The target was the methylphosphotriester-DNA alkyltransferase of Bacillales, possibly a single domain of it.

Target sequence (residues unprefixed): MNVEFFQSIQEVEAAGYRACKRCQPEIECSPQTQLIQQVTSFIINAYKQKVTLQDMADHVGISPFYLERLFKQVKAETPRAYLEKIRIDKAAHLLKHTDYTSLEICYEAGFQSPSNFYKVFRRLKNCSPTEYRNL

Starting antibody Fv (heavy chain H:, light chain L:, each numbered sequentially): VH: EVQLQQSGPELVKPGASVKISCKTSGYTFTNYSLYWVKQSLGKSLEWIGGNILLLGDTTYKQFFKGKATLTVDKSSSTAYMELRSLTSEDSAVYYCARELLIGLSAMAFWGQGTSVTVSS VL: DIVMTQSQKFMSTSVGDRVSVTCKSSQNIYRNLAWYQQKPGQSPKALIYSASNRASGVPDHFTGSGSGTDFTLTISNVQSADLAEYFCQQYYREVLTFGGGTKLEIK

Folding the sequences together gives this model.
């Protein structure tokens, strides 16, 4: 995982949350912004665990179909795609900063199978984990 | 207090159209989804569709596409359902209902219902 | 569309009894289920959401249980005011669907 990239994503999400909390007293953060920040915070903190769409929906107290629509509208992606990006950022960080095997990194990033890990990594990074480590 | 006030009963001939209103009060109209439900005499409840107002979206059960048109007037906090090409099978009580919480589609607040009778 | 089935169309009971209304979904809906009460001549009233959470103002003798595909509304210590029809409804998918209803009669 690129430390700067992963830190930047988390810092941007955290900064957006803090800025919302510092809104003027007479102006509340939009309901959409509040719900999305709850979902993204949950994903960032729970990515290593098995996380389903229902788990994300339960955390926020909305239905899964509403979560999908909301996330697509605000983030222009699915909640699952966002989770994959967070996991791959973690994996990329570990590839650069540890001697862990690709298999160990797969599970540390929260993937449930190596075949899925390699497929998603190549899709998002345009190279294999081994190639990424050597860049 | 959340209130949903529907327009009065309609007696119409086959082939005509009818437009039912649902005037809301006691909450921020644009934050909550508003749904329409059909109940034929002695039958269960059937979801028609709704306005997902927070997201600016309108959704329909497939059967009701082309039969029902769901619109809103934000300035008056009023939702409308237009039923077209009416037949005797459209005779029912129609309800508007608001979701319980933003994004939680249990229907906690119901209008009083609008009876539509289609007679030849 | 997710089919919601209430196999018992009619139930007859007495004041003080315990009664269970069942609802089955055609697929896993997790806990995305609501129960409604409709008294004669009235609009539906929400009783339960998220399978087991009582809506505001609903008496404690209404209890929701179940998850996945099998759900139950239990009415303990039945009262005459519980004369009504009871419907389940799923909100797991965009197209919301209701069960066929169960009419409860009090003797």
């Amino acid at each position: 995982m690129n430390v700067e990239f992963f830190q930047s994503i988390q810092e941007v999400e955290a900064a957006g949350y803090r800025a919302c909390k510092r809104c003027q007293p007479e102006i509340e953060c939009s309901p959409q912004t509040q719900l999305i920040q709850q979902v993204t915070s949950f994903i960032i903190n729970a990515y290593k665990q098995k996380v389903t769409l229902q788990d994300m929906a339960d955390h926020v107290g909305i239905s899964p179909f509403y979560l999908e629509r909301l996330f697509k509208q605000v983030k222009a992606e699915t909640p699952r795609a966002y989770l994959e990006k967070i996991r791959i950022d973690k994996a990329a960080h570990l590839l650069k900063h540890t001697d862990y095997t690709s298999l160990e990194i797969c599970y540390e990033a929260g993937f449930q199978s190596p075949s899925n890990f390699y497929k998603v990594f190549r899709r998002l990074k345009n190279c294999s984990p081994t190639e990424y480590r050597n860049l | 207090e959340v209130q949903l006030q529907q327009s009065g009963p309609e007696l119409v001939k086959p082939g005509a159209s009818v437009k039912i209103s649902c005037k809301t009060s006691g909450y921020t109209f644009t934050n909550y989804s508003l749904y329409w439900v059909k109940q034929s005499l002695g039958k269960s409840l059937e979801w028609i569709g709704g306005n997902i107002l927070l997201l600016g979206d309108t959704t329909y059960k497939q059967f009701f596409k082309g039969k029902a048109t769901l619109t809103v007037d934000k300035s008056s906090s009023t939702a409308y359902m237009e039923l077209r090409s009416l037949t005797s099978e459209d005779s029912a009580v129609y309800y508007c209902a608001r979701e319980l919480l933003i994004g939680l589609s249990a229907m906690a607040f119901w209008g009083q219902g609008t009876s539509v009778t289609v007679s030849s | 569309d997710i089919v919601m089935t209430q196999s018992q169309k009619f139930m007859s009971t007495s004041v003080g009894d315990r009664v269970s209304v069942t609802c089955k979904s055609s697929q896993n809906i997790y806990r995305n289920l609501a129960w409604y009460q409709q008294k004669p001549g009235q609009s539906p009233k929400a009783l339960i959401y998220s399978a087991s959470n009582r809506a505001s103002g609903v008496p404690d003798h209404f209890t929701g249980s179940g998850s996945g595909t099998d759900f139950t509304l239990t009415i303990s210590n039945v009262q005459s005011a519980d004369l009504a029809e009871y419907f389940c409804q799923q909100y797991y998918r965009e197209v919301l669907t209701f069960g066929g209803g169960t009419k409860l009669e009090i003797k």

All structures and effects on binding were predicted by computation, and none was measured.

## Step 1: H:Asp57

The edit H:p.Asp57Glu scored level with the starting design, which remained the template, the best design so far. Aspartate at this CDR-H2 position formed a salt bridge with target Arg69, and so did glutamate. The ion pair apparently accommodated an extra methylene without profiting from it.

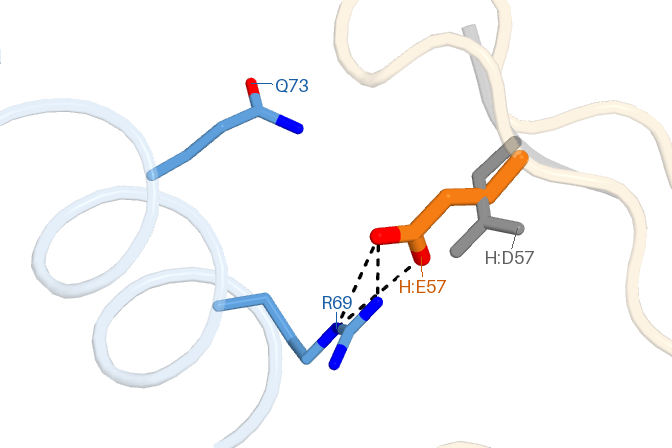
H:p.Asp57Glu beside Arg69 and Gln73, with the old binder overlaid on the new pose, the old side chain gray, the new one orange and target residues blue. Dashes in these pictures mark polar contacts in a single prediction; the text follows the consensus of the predictions, so the two can differ.

## Step 2: L:Tyr92

L:p.Tyr92Leu was predicted to destabilize the complex and was dropped. The CDR-L3 tyrosine had rested against Pro64, whereas the variant could not be placed reliably. Aromatic rings stack well on proline, an interaction that branched leucine probably could not reproduce.

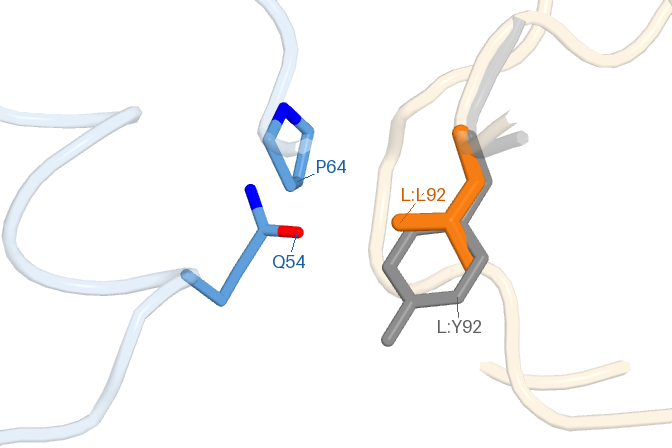
L:p.Tyr92Leu overlaid on the template's pose, with Gln54 and Pro64.

## Step 3: L:Asn32

With L:p.Asn32Lys, the design scored far below the template and was discarded. The CDR-L1 asparagine had hydrogen-bonded to Gln54; with lysine, no dependable binding geometry emerged. A long, charged side chain may have fitted poorly where a compact amide had served.

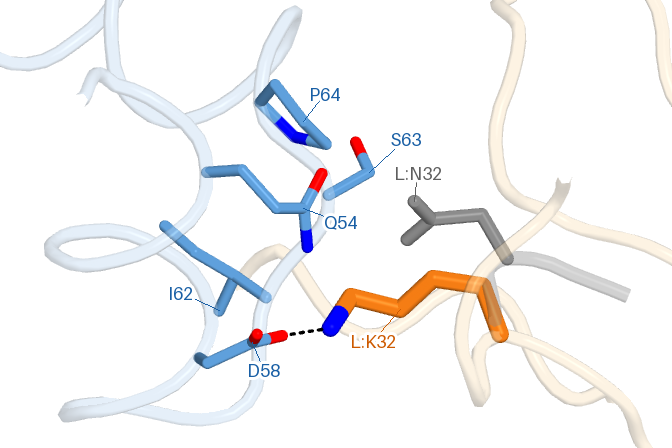
L:p.Asn32Lys among Gln54, Asp58, Ile62, Ser63 and Pro64.

## Step 4: H:Leu101

H:p.Leu101Arg was predicted to stabilize the complex and entered the template. Leucine at this CDR-H3 position had made no persistent target contact, but arginine hydrogen-bonded to the backbone of Gly61. Its reach and its donor groups plausibly let an idle position engage this target loop.

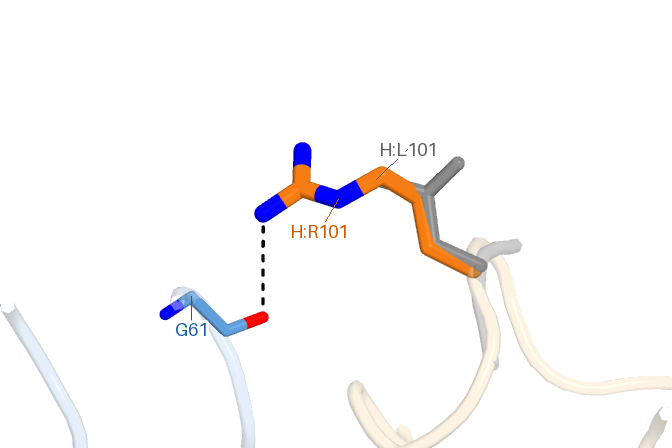
H:p.Leu101Arg beside Gly61.

## Step 5: H:Ile52

The CDR-H2 edit H:p.Ile52Leu scored above the template and was carried forward. Isoleucine had packed against Tyr66 and Arg69, while its isomer only grazed Arg69. This thinner contact did not explain the gain.

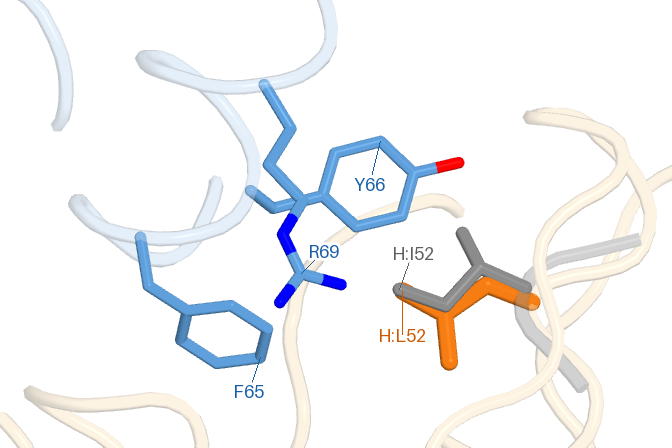
H:p.Ile52Leu with Phe65, Tyr66 and Arg69.

## Step 6: L:Arg93

L:p.Arg93Asp was predicted to be tolerated, without benefit, and the template stood. Either residue merely brushed Phe65, suggesting that charge mattered little at this CDR-L3 position. Elsewhere, H:Leu52 gained packing against Phe65 and H:Ile102 against Tyr66, while H:Gly103 and H:Ser105 lost backbone hydrogen bonds to Ser63 and H:Ser105 left Phe65. These shifts may have offset one another.

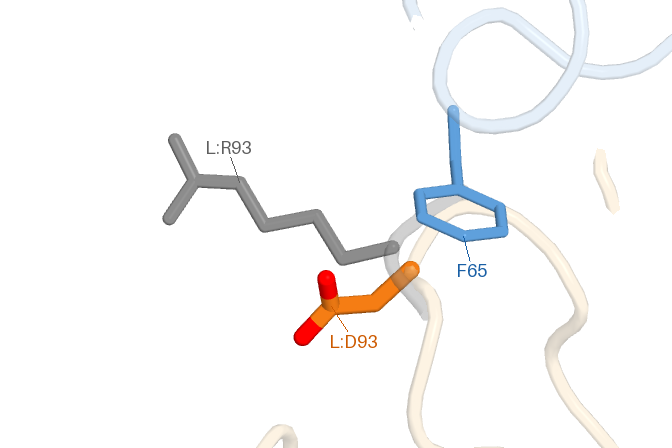
L:p.Arg93Asp beside Phe65.

## Step 7: CDR-H2, CDR-H3 and CDR-L1

H:p.Leu55Pro + H:p.Gly103Val + H:p.Leu104Pro + L:p.Asn32His was predicted to be severely damaging and was rejected. In the template, H:Leu55 lay against Tyr66, Arg69 and Leu70, its backbone bonded to Gln73. H:Gly103 hydrogen-bonded through its backbone to Ser63, H:Leu104 skimmed the same loop, and L:Asn32 engaged Gln54 and Pro64. The variant had no trustworthy pose. Proline removes a backbone donor and valine restricts conformations open to glycine, but no single edit could be blamed.

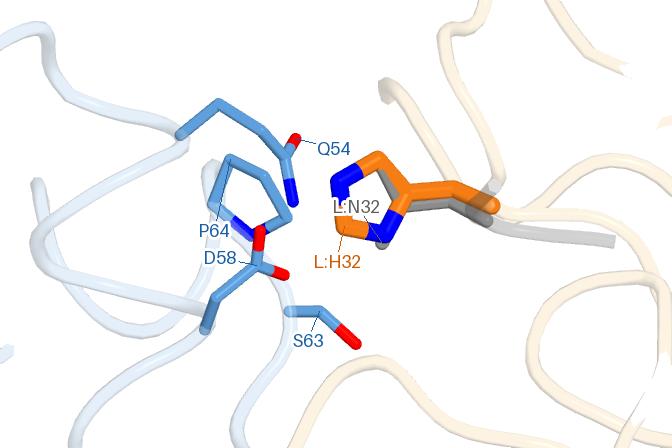
L:p.Asn32His overlaid on the template's pose, with Gln54, Asp58, Ser63 and Pro64.

## Step 8: CDR-H3 and CDR-L3

The combination H:p.Arg101Lys + H:p.Gly103Phe + L:p.Glu94Gly + L:p.Leu96Lys scored far below the template, which was kept. Beforehand, H:Arg101 lightly touched Gly61, H:Gly103 bonded to Ser63, and L:Glu94 and L:Leu96 packed against Phe65, the glutamate also pairing with Arg69. The new contacts were too uncertain to assign. Bulk beside the target loop or charge beside Phe65 could have contributed.

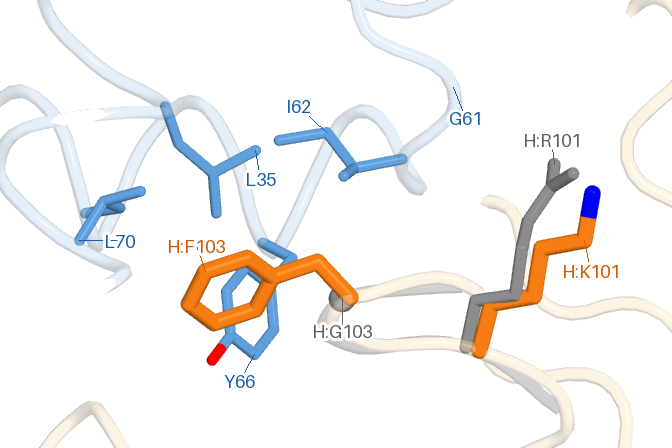
H:p.Gly103Phe + H:p.Arg101Lys overlaid on the template's pose, with Leu35, Gly61, Ile62, Tyr66 and Leu70.

## Step 9: H:Leu55

On its own, H:p.Leu55Tyr was predicted to destabilize the complex greatly and was discarded. Leucine had nestled against Tyr66, Arg69 and Leu70 and made a backbone hydrogen bond to Gln73; the tyrosine variant found no convincing orientation. This helical patch seemed to suit a medium aliphatic side chain better than a large, rigid ring.

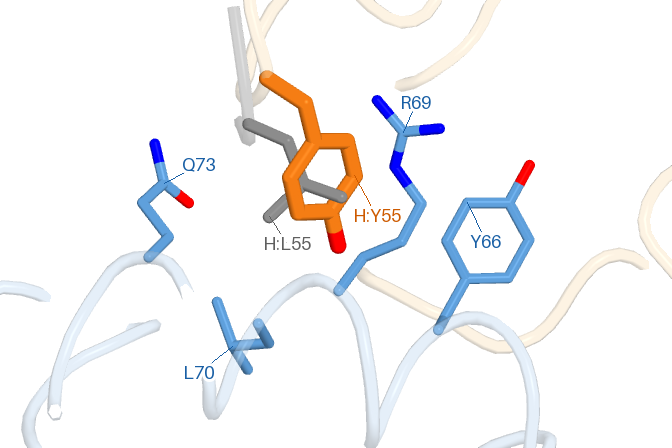
H:p.Leu55Tyr with Tyr66, Arg69, Leu70 and Gln73.

## Step 10: H:Tyr35

H:p.Tyr35Met scored below the template and was not retained. The CDR-H1 tyrosine had made only glancing contact with Phe65, and methionine made none that lasted. So small a loss hardly explained the result, although the ring might also have supported neighboring binder loops.

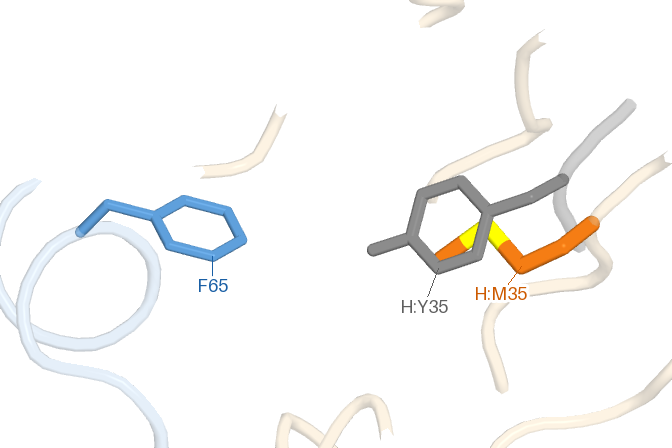
H:p.Tyr35Met near Phe65.

## Step 11: CDR-H1 and CDR-L3

H:p.Asn31Leu + H:p.Leu34Ile + L:p.Glu94Ala + L:p.Val95Pro was predicted to be advantageous, and all four edits joined the template. H:Asn31 had brushed Pro31, whereas H:Leu31 packed against Glu13. L:Ala94 gave up the salt bridge to Arg69 but stayed against Phe65. The other two positions made no steady target contact before or after.

Elsewhere, H:Tyr35, H:Trp47 and H:Leu52 gained packing against Phe65, and H:Ser105 lost its backbone hydrogen bond to Ser63. Fuller enclosure of the phenyl ring may have outweighed the polar losses, but the credit belonged to the set as a whole.

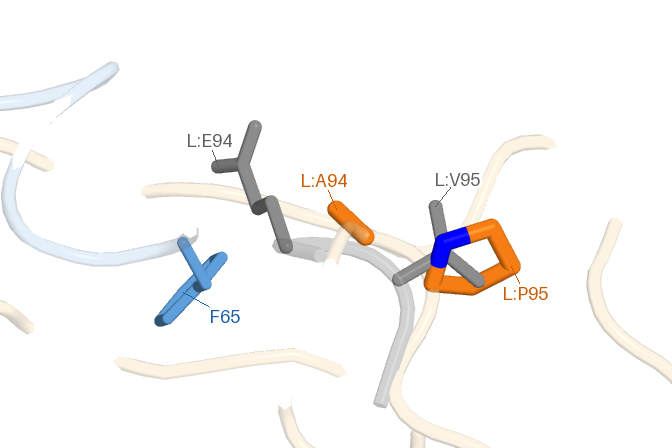
L:p.Glu94Ala + L:p.Val95Pro near Phe65, with the old binder overlaid on the new pose.

## Step 12: H:Thr28

H:p.Thr28His was predicted to be damaging and was dropped. The CDR-H1 threonine had packed against Glu13 and hydrogen-bonded to it through both backbone and side chain. Histidine kept none of this, although H:Ile102 now lay against Glu13. A short hydroxyl beside a backbone amide probably cradled the carboxylate better than imidazole could.

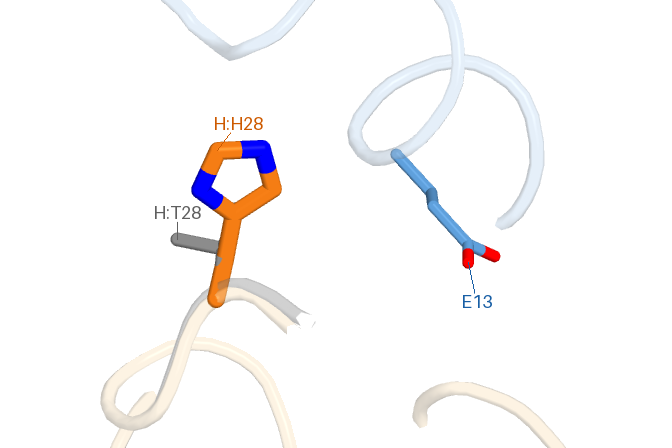
H:p.Thr28His near Glu13.

## Step 13: H:Ala108

H:p.Ala108Gly scored about the same as the template and was not adopted. Neither residue at this CDR-H3 position steadily engaged the target. Framework H:Trp47 lost its packing against Phe65, at no evident cost.

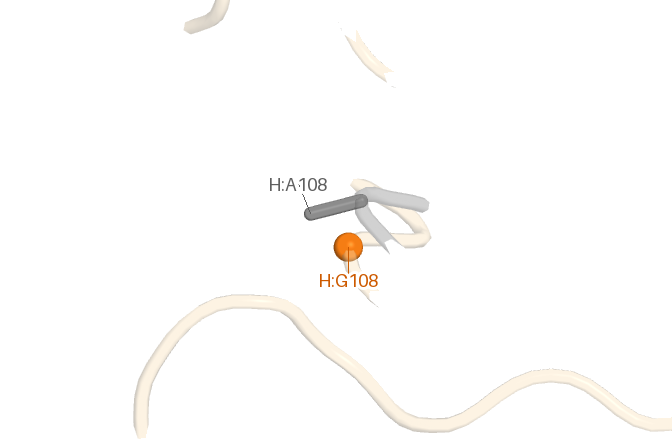
H:p.Ala108Gly, with no target residue close enough to be drawn.

## Step 14: L:Asn32

The variant carrying L:p.Asn32Tyr scored below the template and was set aside. Asparagine had hydrogen-bonded to Gln54 and packed against Pro64. Tyrosine spread over Gln54, Ser63 and Pro64 and hydrogen-bonded to Asp58 instead. Together with the lysine result, this suggested that a compact partner for Gln54 mattered more than broader contact.

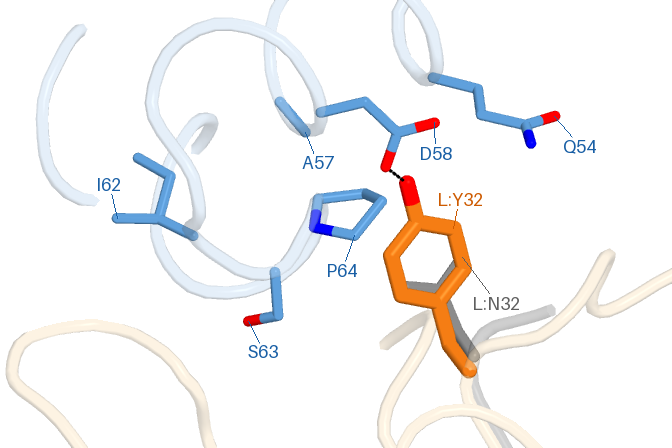
L:p.Asn32Tyr among Gln54, Ala57, Asp58, Ile62, Ser63 and Pro64.

## Step 15: CDR-H3 and CDR-L3

H:p.Ile102Leu + H:p.Gly103Thr + H:p.Ser105Asn + L:p.Tyr92Val was predicted to destabilize the complex severely, leaving the template unchanged. H:Ile102 had engaged Ile9 and Gln10, H:Gly103 and H:Ser105 had hydrogen-bonded to Ser63, and L:Tyr92 had rested on Pro64 while bonding backbone to backbone with Phe65. The variant could not be positioned with confidence. Every combination replacing H:Gly103 had fared similarly, hinting at a need for glycine, though none isolated it.

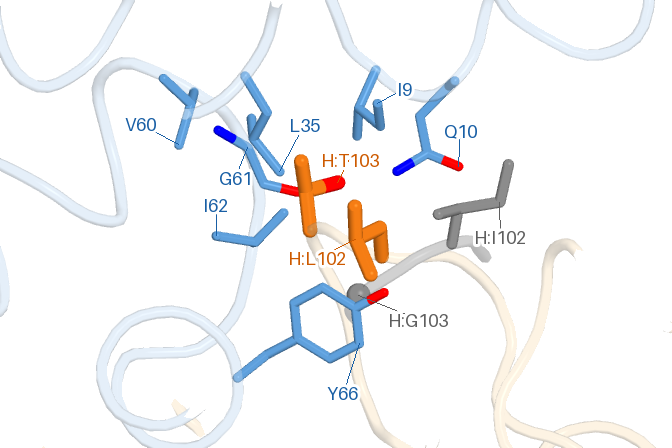
H:p.Ile102Leu + H:p.Gly103Thr overlaid on the template's pose, with target residues including Ile9, Gln10, Gly61 and Tyr66.

## Step 16: L:Arg93

Repeated on the newer template, L:p.Arg93Asp was again predicted to be tolerated, with no gain, and was not kept. Both side chains only skirted Phe65, consistent with a peripheral position indifferent to charge reversal.

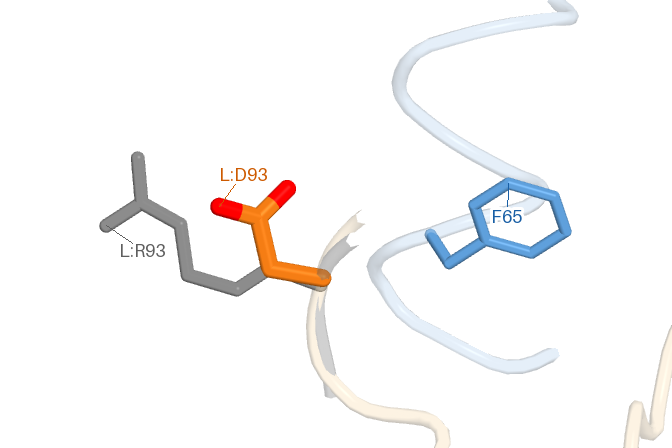
L:p.Arg93Asp next to Phe65.

## Step 17: CDR-H1, CDR-H2 and CDR-L3

H:p.Tyr35Phe + H:p.Leu52Phe + H:p.Leu54Val + L:p.Tyr92Thr scored far below the template and was rejected. H:Phe35 lost hold of Phe65, H:Phe52 kept Phe65 and Tyr66 but lost Arg69, and H:Val54 kept Gln32 but lost Pro31. L:Thr92 only grazed Pro64 and Phe65, without the former backbone bond.

H:Trp47 and H:Thr59 also left Phe65, and L:Tyr91 left Ser63. New hydrogen bonds from H:Thr59 to Arg69 and from the H:Ser105 backbone to Ser63 apparently could not repay such widespread loss of packing, which was not traceable to one edit.

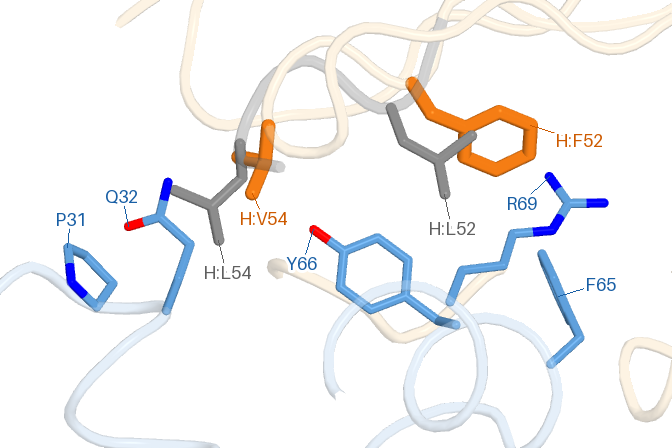
H:p.Leu52Phe + H:p.Leu54Val with Pro31, Gln32, Phe65, Tyr66 and Arg69.

## What the predictions favored

The best design was the template from step 11, which scored far above the start and had a moderately confident modelled interface. It carried H:p.Asn31Leu + H:p.Leu34Ile + H:p.Ile52Leu + H:p.Leu101Arg + L:p.Glu94Ala + L:p.Val95Pro.

Final sequence: VH: EVQLQQSGPELVKPGASVKISCKTSGYTFTLYSIYWVKQSLGKSLEWIGGNLLLLGDTTYKQFFKGKATLTVDKSSSTAYMELRSLTSEDSAVYYCARELRIGLSAMAFWGQGTSVTVSS VL: DIVMTQSQKFMSTSVGDRVSVTCKSSQNIYRNLAWYQQKPGQSPKALIYSASNRASGVPDHFTGSGSGTDFTLTISNVQSADLAEYFCQQYYRAPLTFGGGTKLEIK

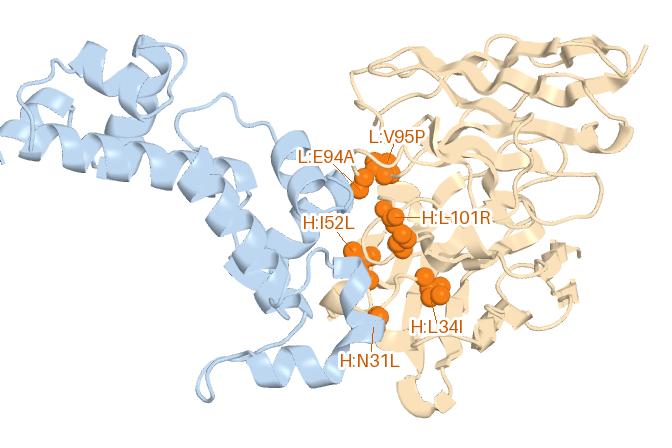
The whole final complex, with the target pale blue, the binder pale orange and side chains that differ from the start as orange spheres.

The predictions favored a largely nonpolar enclosure for Phe65, including H:Tyr35, H:Leu52, L:Ala94 and L:Leu96. Beside it, they favored aromatic L:Tyr92 on Pro64 and aliphatic H:Leu55 against Tyr66, Arg69 and Leu70. Polar sites suited small partners: H:Thr28 for Glu13, L:Asn32 for Gln54 and, on evidence from combined edits only, H:Gly103 and H:Ser105 for Ser63. The long H:Arg101 was preferred to leucine, although its contact moved from Gly61 to Gln10, and either H:Asp57 or H:Glu57 could pair with Arg69.

The predictions argued against enlarging H:Thr28, L:Asn32 or H:Leu55, removing the rings of H:Tyr35 or L:Tyr92, and remodelling the CDR-H3 segment that followed the target loop at Ser63.